Mutating a nanobody against bacterial D-aminoacyl-tRNA deacylase

The target is bacterial D-aminoacyl-tRNA deacylase: MKALVQRVSEASVSVNGQIVGQIAAGLLVYVGLEKADQDADLEWLGRKVLGMRVFADEAGKMNLPLGERGLLLVSQFTHTGDLRRGQRPGFDSAMSVSQARIWWPRVISFFQTRHHQVATGEFQADMKVASINDGPATFWLDSYSRTADKSFSASSFDNP

The starting nanobody, numbered sequentially along its chain: QVQLVESGGGSVQAGGSLRLSCAASGNVSSLRVMGWFRQGPGKEREGVASILTGDGRTYYTDSVKGRFTISQDNAKNTIYLQMNSLKPEDTAMYFCAGSLIGFEGRILENLFDYWGRGTQVTVSS

In silico complex, binder last:
């Protein structure tokens, strides 16, 4: 399970010219559901999103987590795209639409039971996402990173 | 679990150079960002440099730009800090750190999950 997270001063999702979800200051989270996702992937990713200390305290230091700020959840598979084999992205790791329809309510429920200000996009809709990235501050999370035990020298990056 | 071990600290005269090393072991492929922090006498700990382990992009605090270089050796699971043109103000305990979260730009101390014990750098006038 992947997430792209933006710290925002505001964000909204529109479908057919109507706002279906919006927040003021908080986190905009694009969630990429993947074929191999299990409950532990959601739990890790969700706890990281809620606990990451990316908001300024009174001294101006990034010491505060999300707190009472808004959380806007958007289902997005395109950031799971694989370009290692060419200019056209491959999405072989992306969850099927039928499985994603089962999983997406679980993602929403995880956050709604742990955070009071949760807004969402509309699953499978043609969404227009507007945001002001405040920083800019952009973070990417990959739940499968926690299970990797190989050295980072084993990456294909090293062999020209 | 990840373990981070710094080495290469020591004493040097102003204008000199040192190279710090940080060897990572354990679940090292989980690290998205590695970096160096420092804490001088009576000061708060500050970010010095960071590197994205995936593509090698680097970030530096303004006080070290042009003098310090962070690099990685993927085969050895090691990052380095080459410190040139050292000043007495660079005297600090230097810490290696690793993050499970990918991020770019500003070096965000609170996102780092793993920390080394530190290595002392002392720059005499």
């Amino acid at each position: 399970m992947k997430a792209l997270v933006q710290r925002v001063s505001e964000a909204s999702v529109s479908v057919n010219g109507q706002i279906v979800g919006q927040i003021a200051a908080g986190l905009l989270v694009y969630v990429g559901l993947e074929k191999a996702d299990q409950d532990a992937d959601l739990e890790w990713l969700g706890r990281k999103v809620l606990g990451m200390r990316v908001f300024a305290d009174e001294a101006g230091k990034m010491n505060l987590p999300l707190g009472e700020r808004g959380l806007l959840l958007v289902s997005q598979f395109t950031h799971t795209g694989d370009l290692r084999r060419g200019q056209r992205p491959g999405f072989d790791s992306a969850m099927s639409v039928s499985q994603a329809r089962i999983w997406w309510p679980r993602v929403i429920s995880f956050f709604q039971t742990r955070h009071h200000q949760v807004a969402t996009g509309e699953f499978q809709a043609d969404m227009k996402v507007a945001s002001i990235n405040d920083g800019p501050a952009t973070f990417w999370l990959d739940s499968y990173s926690r299970t990797a035990d190989k050295s980072f020298s084993a990456s294909s990056f090293d062999n020209p | 679990q990840v373990q981070l071990v710094e080495s290469g600290g020591g004493s040097v005269q102003a204008g000199g150079s040192l190279r710090l090393s940080c060897a990572a072991s354990g679940n090292v492929s989980s690290l998205r960002v590695m970096g160096w922090f420092r804490q001088g006498p009576g000061k708060e700990r500050e970010g010095v440099a960071s590197i994205l382990t995936g593509d090698g992009r680097t970030y530096y605090t303004d006080s070290v730009k042009g003098r310090f270089t962070i690099s990685q050796d993927n085969a050895k699971n090691t990052i380095y800090l080459q410190m040139n043109s050292l000043k007495p103000e660079d005297t600090a305990m230097y810490f290696c750190a690793g993050s499970l979260i990918g991020f770019e730009g500003r070096i965000l101390e609170n996102l780092f999950d793993y920390w080394g014990r530190g290595t002392q750098v002392t720059v005499s006038s």

All structures and binding outcomes here are computed predictions, not measurements.

The first mutant makes L100F and F103L in CDR3. The starting design has no reliable placement on the target, so neither old residue has contacts to speak of. Predicted affinity decreases. Exchanging these hydrophobic side chains leaves the placement uncertain, and there are no contacts to explain the drop.

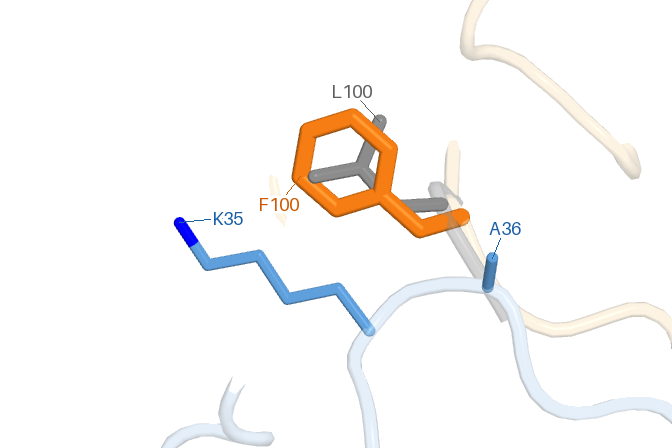
L100F near target K35 and A36, with the old binder overlaid on the new pose, the old side chain gray, the new one orange and target residues blue. In every panel, a dashed line is a polar contact in that particular model; the discussion ignores those that don't recur across predictions.

N110Y and L111K change two CDR3 residues of the starting design that likewise have no defined partners. This mutant comes out behind in the prediction. It adds a ring and a charge but still finds no convincing pose, so the cause stays open.

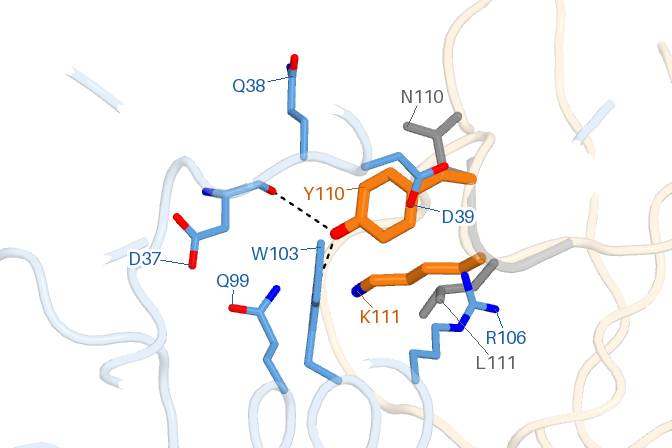
N110Y and L111K near target D37, Q38 and W103, with the old binder overlaid on the new pose.

In CDR1, N27F and S30K replace small polar residues, again without assignable contacts. Predicted affinity falls. The bulkier side chains gain no dependable partners, and the starting design remains the current lead.

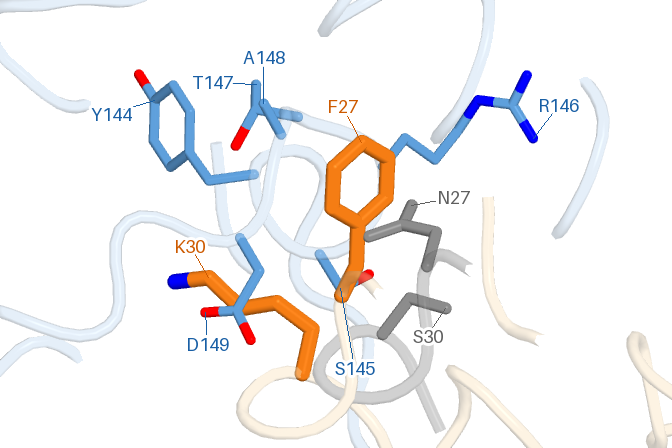
N27F and S30K with target residues Y144 through D149.

Next come S29N in CDR1 and L108I in CDR3, neither old residue having a known partner. Predicted affinity increases, and this becomes the current lead. A credible pose appears, with binder I108 against target M62 and F139, while binder N29 makes no consistent contact. Isoleucine may fit that hydrophobic patch better, though the two mutations are not tested separately.

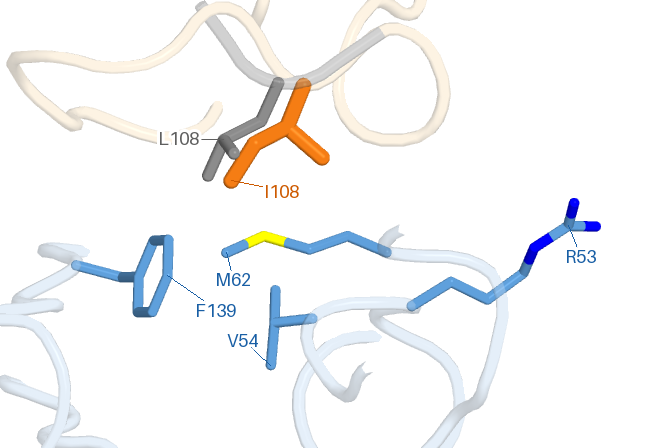
L108I with target R53, V54, M62 and F139.

G102A and F103A alter the middle of CDR3, where G102 makes a backbone-to-backbone hydrogen bond with target W140 and F103 rests against target F139. The mutant comes out far behind in the prediction and has no reliable pose. Alanine removes the ring at 103 and restricts the backbone at 102, and either could unsettle the loop on this target strand.

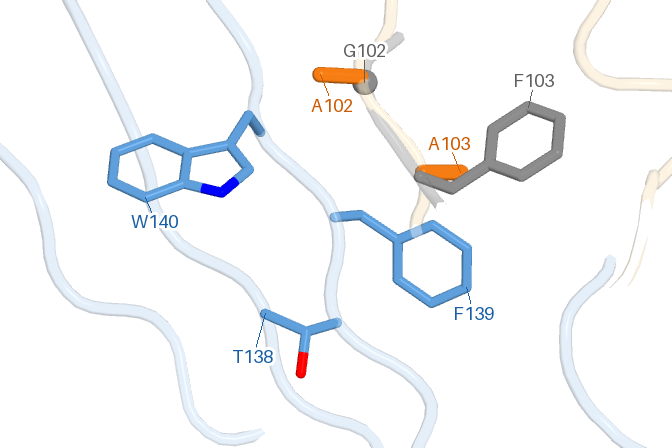
G102A and F103A with target T138, F139 and W140.

L100V and F103H replace the CDR3 leucine touching target W44 and R146 and the phenylalanine touching target F139. Predicted affinity drops sharply, and the placement becomes uncertain. Histidine keeps a ring but is more polar, which probably suits F139 poorly, and the shorter valine may contribute too.

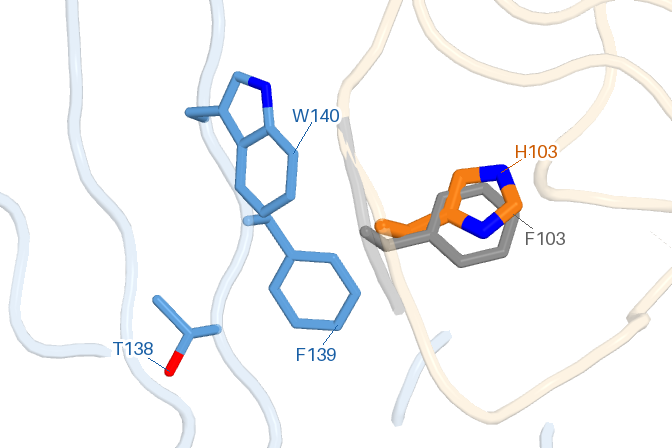
F103H near target T138, F139 and W140, with the mutant overlaid on the earlier pose.

With I101T and G102E, the CDR3 residues changed are the isoleucine lying against target F139 and L141 and the glycine bonded to the backbone of target W140. There is a large decrease in predicted affinity, and no dependable pose remains. A hydroxyl and a carboxylate beside hydrophobic side chains may be costly to strip of water.

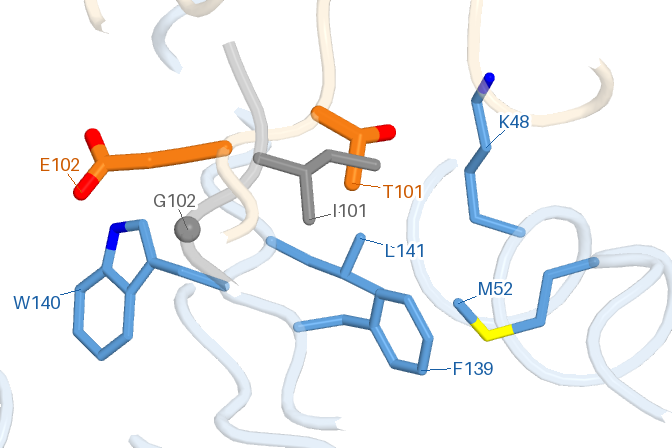
I101T and G102E with target F139, W140 and L141.

R32K changes a CDR1 arginine that forms a salt bridge with target D142, and F103W changes the CDR3 ring against target F139. The pair comes out ahead in the prediction and becomes the current lead. Binder K32 hydrogen-bonds to target S145 instead, while binder W103 keeps the F139 contact. The larger indole plausibly covers more hydrophobic surface, although the lysine may share the credit.

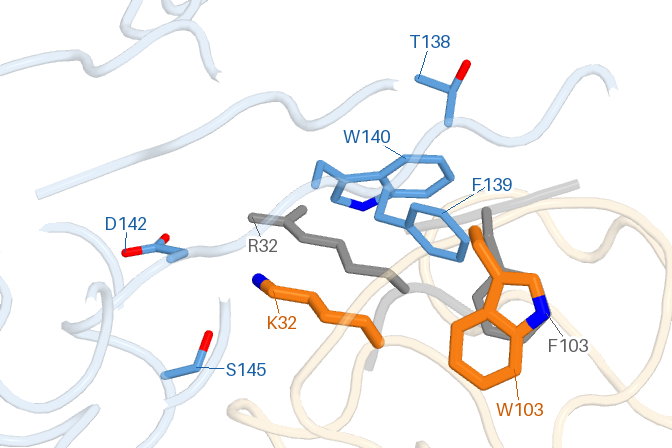
F103W and R32K with target F139, W140, D142 and S145.

K32R reverts the lysine bonded to target S145. It comes with N110G, at a CDR3 asparagine that touches target R53 and hydrogen-bonds to target N63 and the M62 backbone. Predicted affinity decreases. Binder R32 regains its salt bridge with target D142, but binder G110 only grazes target R53. The restored bridge seemingly cannot make up for losing the side chain at 110.

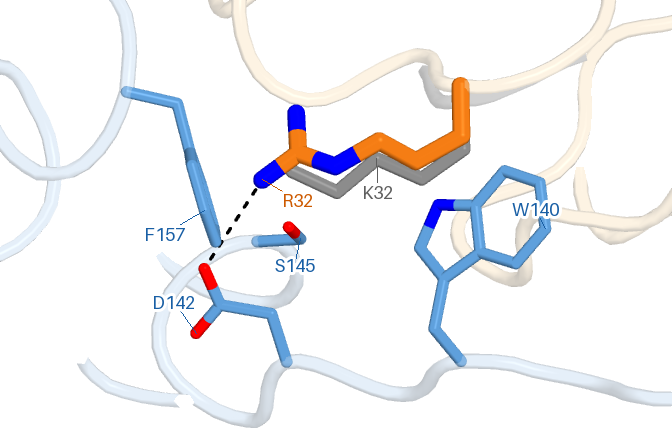
K32R with target W140, D142, S145 and F157.

Another mutant combines S30Q, W103L and N110L. In the current lead, S30 touches target S145, W103 meets target F139, and N110 engages target R53, M62 and N63. The prediction puts it far behind, without a trustworthy pose. Losing both the aromatic ring and the asparagine's hydrogen bonds is a likely cause, but the individual effects are unresolved.

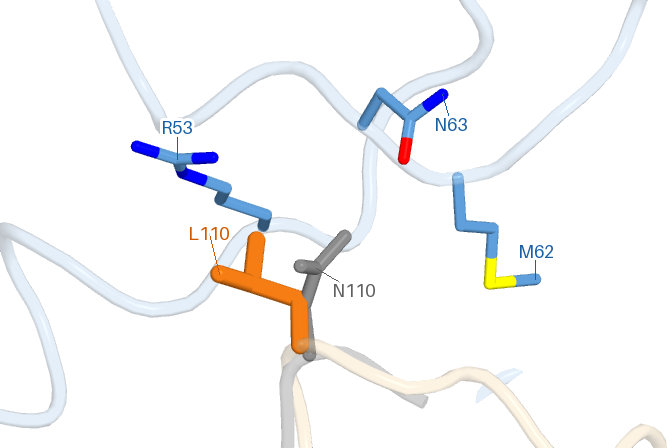
N110L near target R53, M62 and N63, with the mutant overlaid on the earlier pose.

R57K in CDR2 joins R106D and N110K in CDR3. R57 has no consistent partner, R106 leans on target M62, and N110 has its contacts with target R53, M62 and N63. Predicted affinity increases greatly, making this the current lead. Binder K57 and D106 form no lasting target contacts, and binder K110 lies along target R53 and N63, close to the arginine's like charge. These contacts do not explain the gain. The lysine's long chain may pack usefully, or D106 may influence the loop's shape.

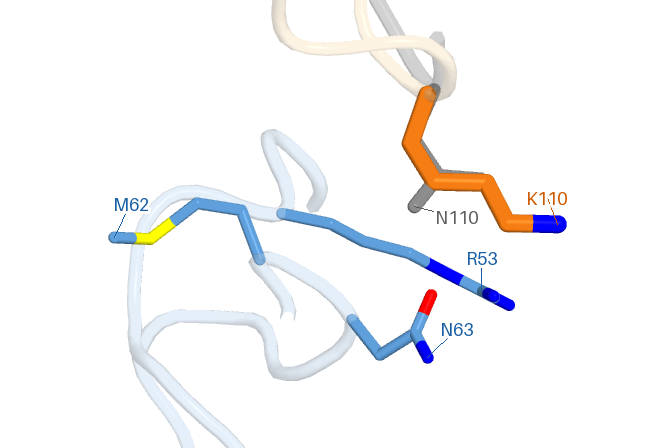
N110K with target R53, M62 and N63.

S30G and I101Q affect the CDR1 contact with target S145 and the CDR3 contact with target F139 and L141. The mutant falls far behind in the prediction and loses its defined pose. As with threonine earlier, a polar residue at 101 probably suits those hydrophobic neighbours badly, and glycine may also loosen CDR1.

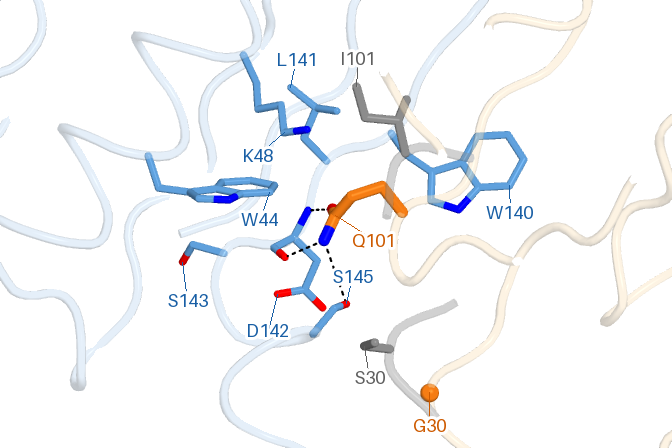
I101Q and S30G with target W140, L141 and S145.

L52F in CDR2 comes with L100H and E104D in CDR3. L52 and E104 both touch target W140, while L100 touches target W44. Predicted affinity is much lower, and no reliable placement is found. A bulkier residue at 52 and a shorter one at 104 could spoil the fit around W140, though the histidine cannot be ruled out.

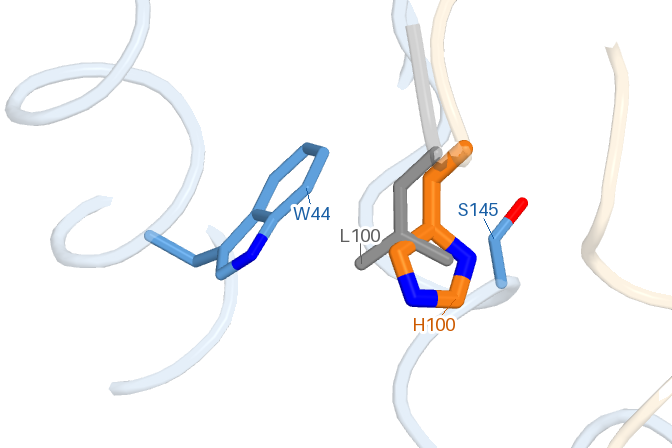
L100H near target W44 and S145, with the mutant overlaid on the earlier pose.

L52Q and I101F replace the leucine against target W140 and the isoleucine against target F139 and L141. Predicted affinity decreases steeply, with the pose again uncertain. Phenylalanine is still hydrophobic, so shape may matter at 101, but glutamine at 52 could also account for the loss.

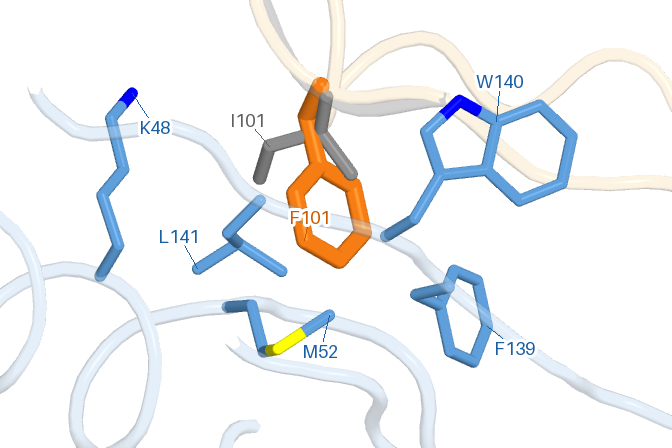
I101F near target M52, F139 and L141, with the mutant overlaid on the earlier pose.

G102Y changes the glycine bonded to the backbone of target W140, and K110N reverts the lysine alongside target R53 and N63. This mutant comes out behind in the prediction. Binder Y102 keeps the backbone bond and adds packing against W140, so glycine is not required for that bond. Binder N110 touches only target R53.

The pose also shifts. Binder T53 reaches target F157, and binder L100 reaches target S145 and R146. Binder L52 leaves target W140, binder I101 leaves target F139, and binder N27 loses its hydrogen bond to the target S145 backbone. The new contacts apparently do not repay those losses.

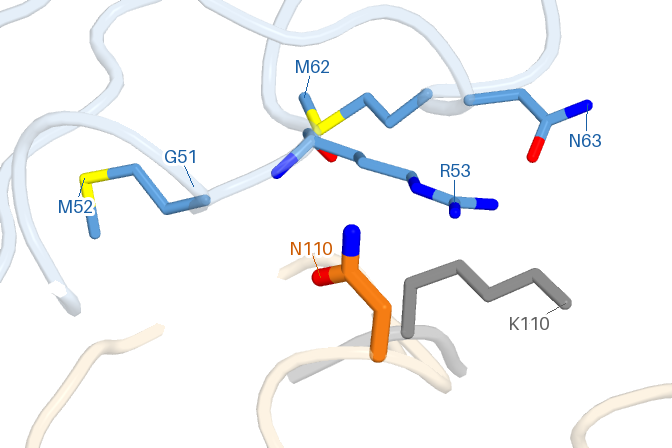
K110N with target R53, M62 and N63.

G102K, W103F and K110N together alter the residues meeting target W140, F139, and R53 with N63, respectively. The decrease in predicted affinity is large. Binder K102 keeps the backbone bond and lies against target W140, binder F103 still meets target F139, and binder N110 touches target R53 and bonds to its backbone. The pose moves, bringing binder I101 to target K48 and costing the same N27, L52 and I101 contacts as before. Both shifted mutants have a side chain at 102 and asparagine at 110, so either could drive the movement.

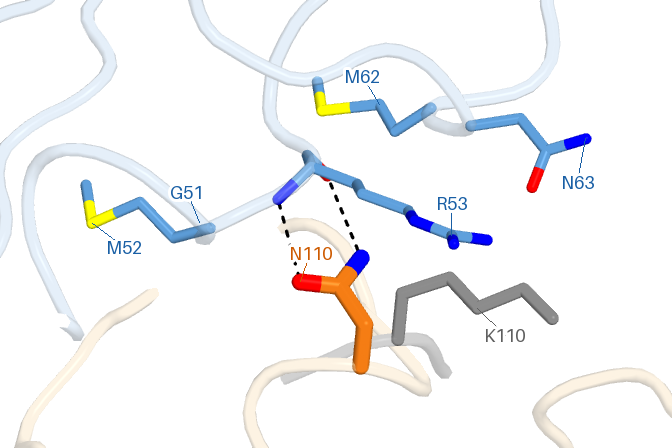
K110N with target G51, M52, R53 and N63.

K32V, I101W and W103V replace a CDR1 lysine that now only brushes target W140 and S145, the isoleucine against target F139 and L141, and the tryptophan against F139. The mutant lands far behind in the prediction, with no dependable pose. Moving the bulk from 103 to 101 may crowd one site while underfilling the other.

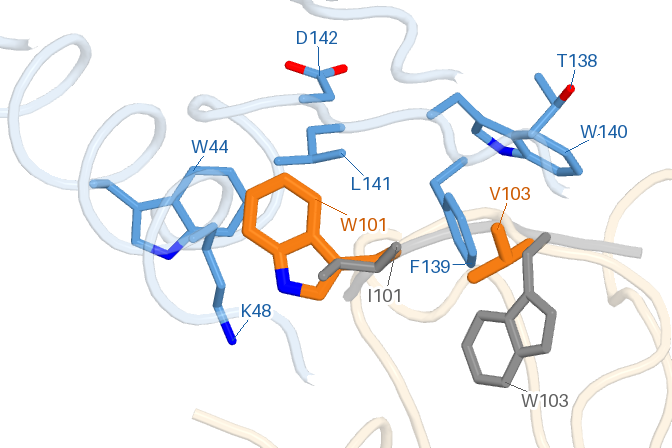
I101W and W103V near target F139, W140 and L141, with the mutant overlaid on the earlier pose.

L100T and I108M change the CDR3 residues touching target W44 and target M62 and F139, respectively. Predicted affinity is essentially unchanged, and the current lead stays. Binder T100 hydrogen-bonds to target K48, while binder M108 keeps both partners and adds target V54. Both positions seem to have some latitude, although a gain at one could mask a loss at the other.

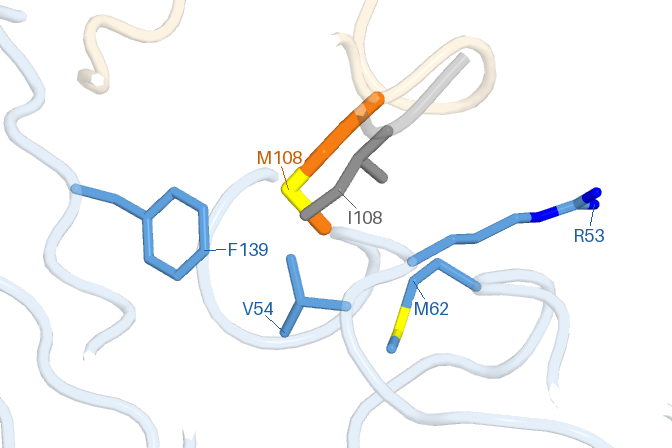
I108M with target R53, V54, M62 and F139.

The best design overall carries S29N, R32K, R57K, F103W, R106D, L108I and N110K. It has a confidently modelled interface and comes out far ahead of the start in the prediction.

Its sequence is: QVQLVESGGGSVQAGGSLRLSCAASGNVNSLKVMGWFRQGPGKEREGVASILTGDGKTYYTDSVKGRFTISQDNAKNTIYLQMNSLKPEDTAMYFCAGSLIGWEGDIIEKLFDYWGRGTQVTVSS

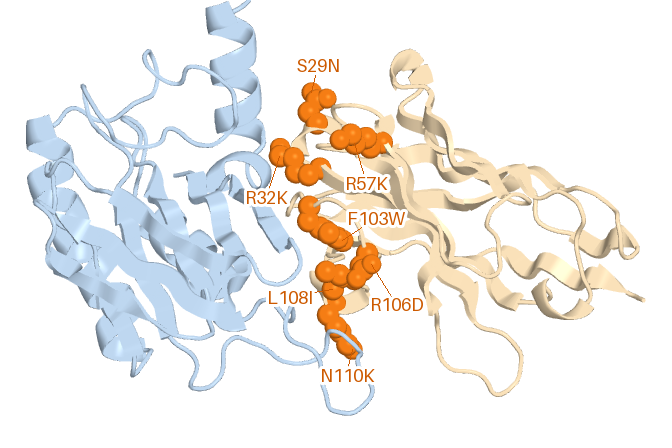
The whole final complex, with the target pale blue, the binder pale orange and side chains that differ from the start as orange spheres.

For this target, the predictions favor a CDR3 that bonds to the backbone of target W140 and surrounds target F139 with hydrophobic side chains. On the binder, that means isoleucine at 101, glycine at 102, an aromatic at 103 (tryptophan in the best design), isoleucine or methionine at 108, and L111, which also touches target M52 and V54. Binder L52 and E104 sit against target W140, and position 100 can offer leucine to target W44 or, alongside M108, threonine to target K48.

Around that core, the favored design places binder N27 and S30 at target S145 and binder K110 along target R53 and N63. Binder D113 and framework E44 form salt bridges with target K48 and K61, respectively, though neither was varied.

The predictions argue against polar or aromatic replacements at binder 101, side chains at 102, smaller or more polar residues at 103, and changes to L52. Each was tried only alongside other mutations, so these are patterns with no single cause proven. They also suggest that an added contact or restored salt bridge is a poor trade when established contacts are lost with it.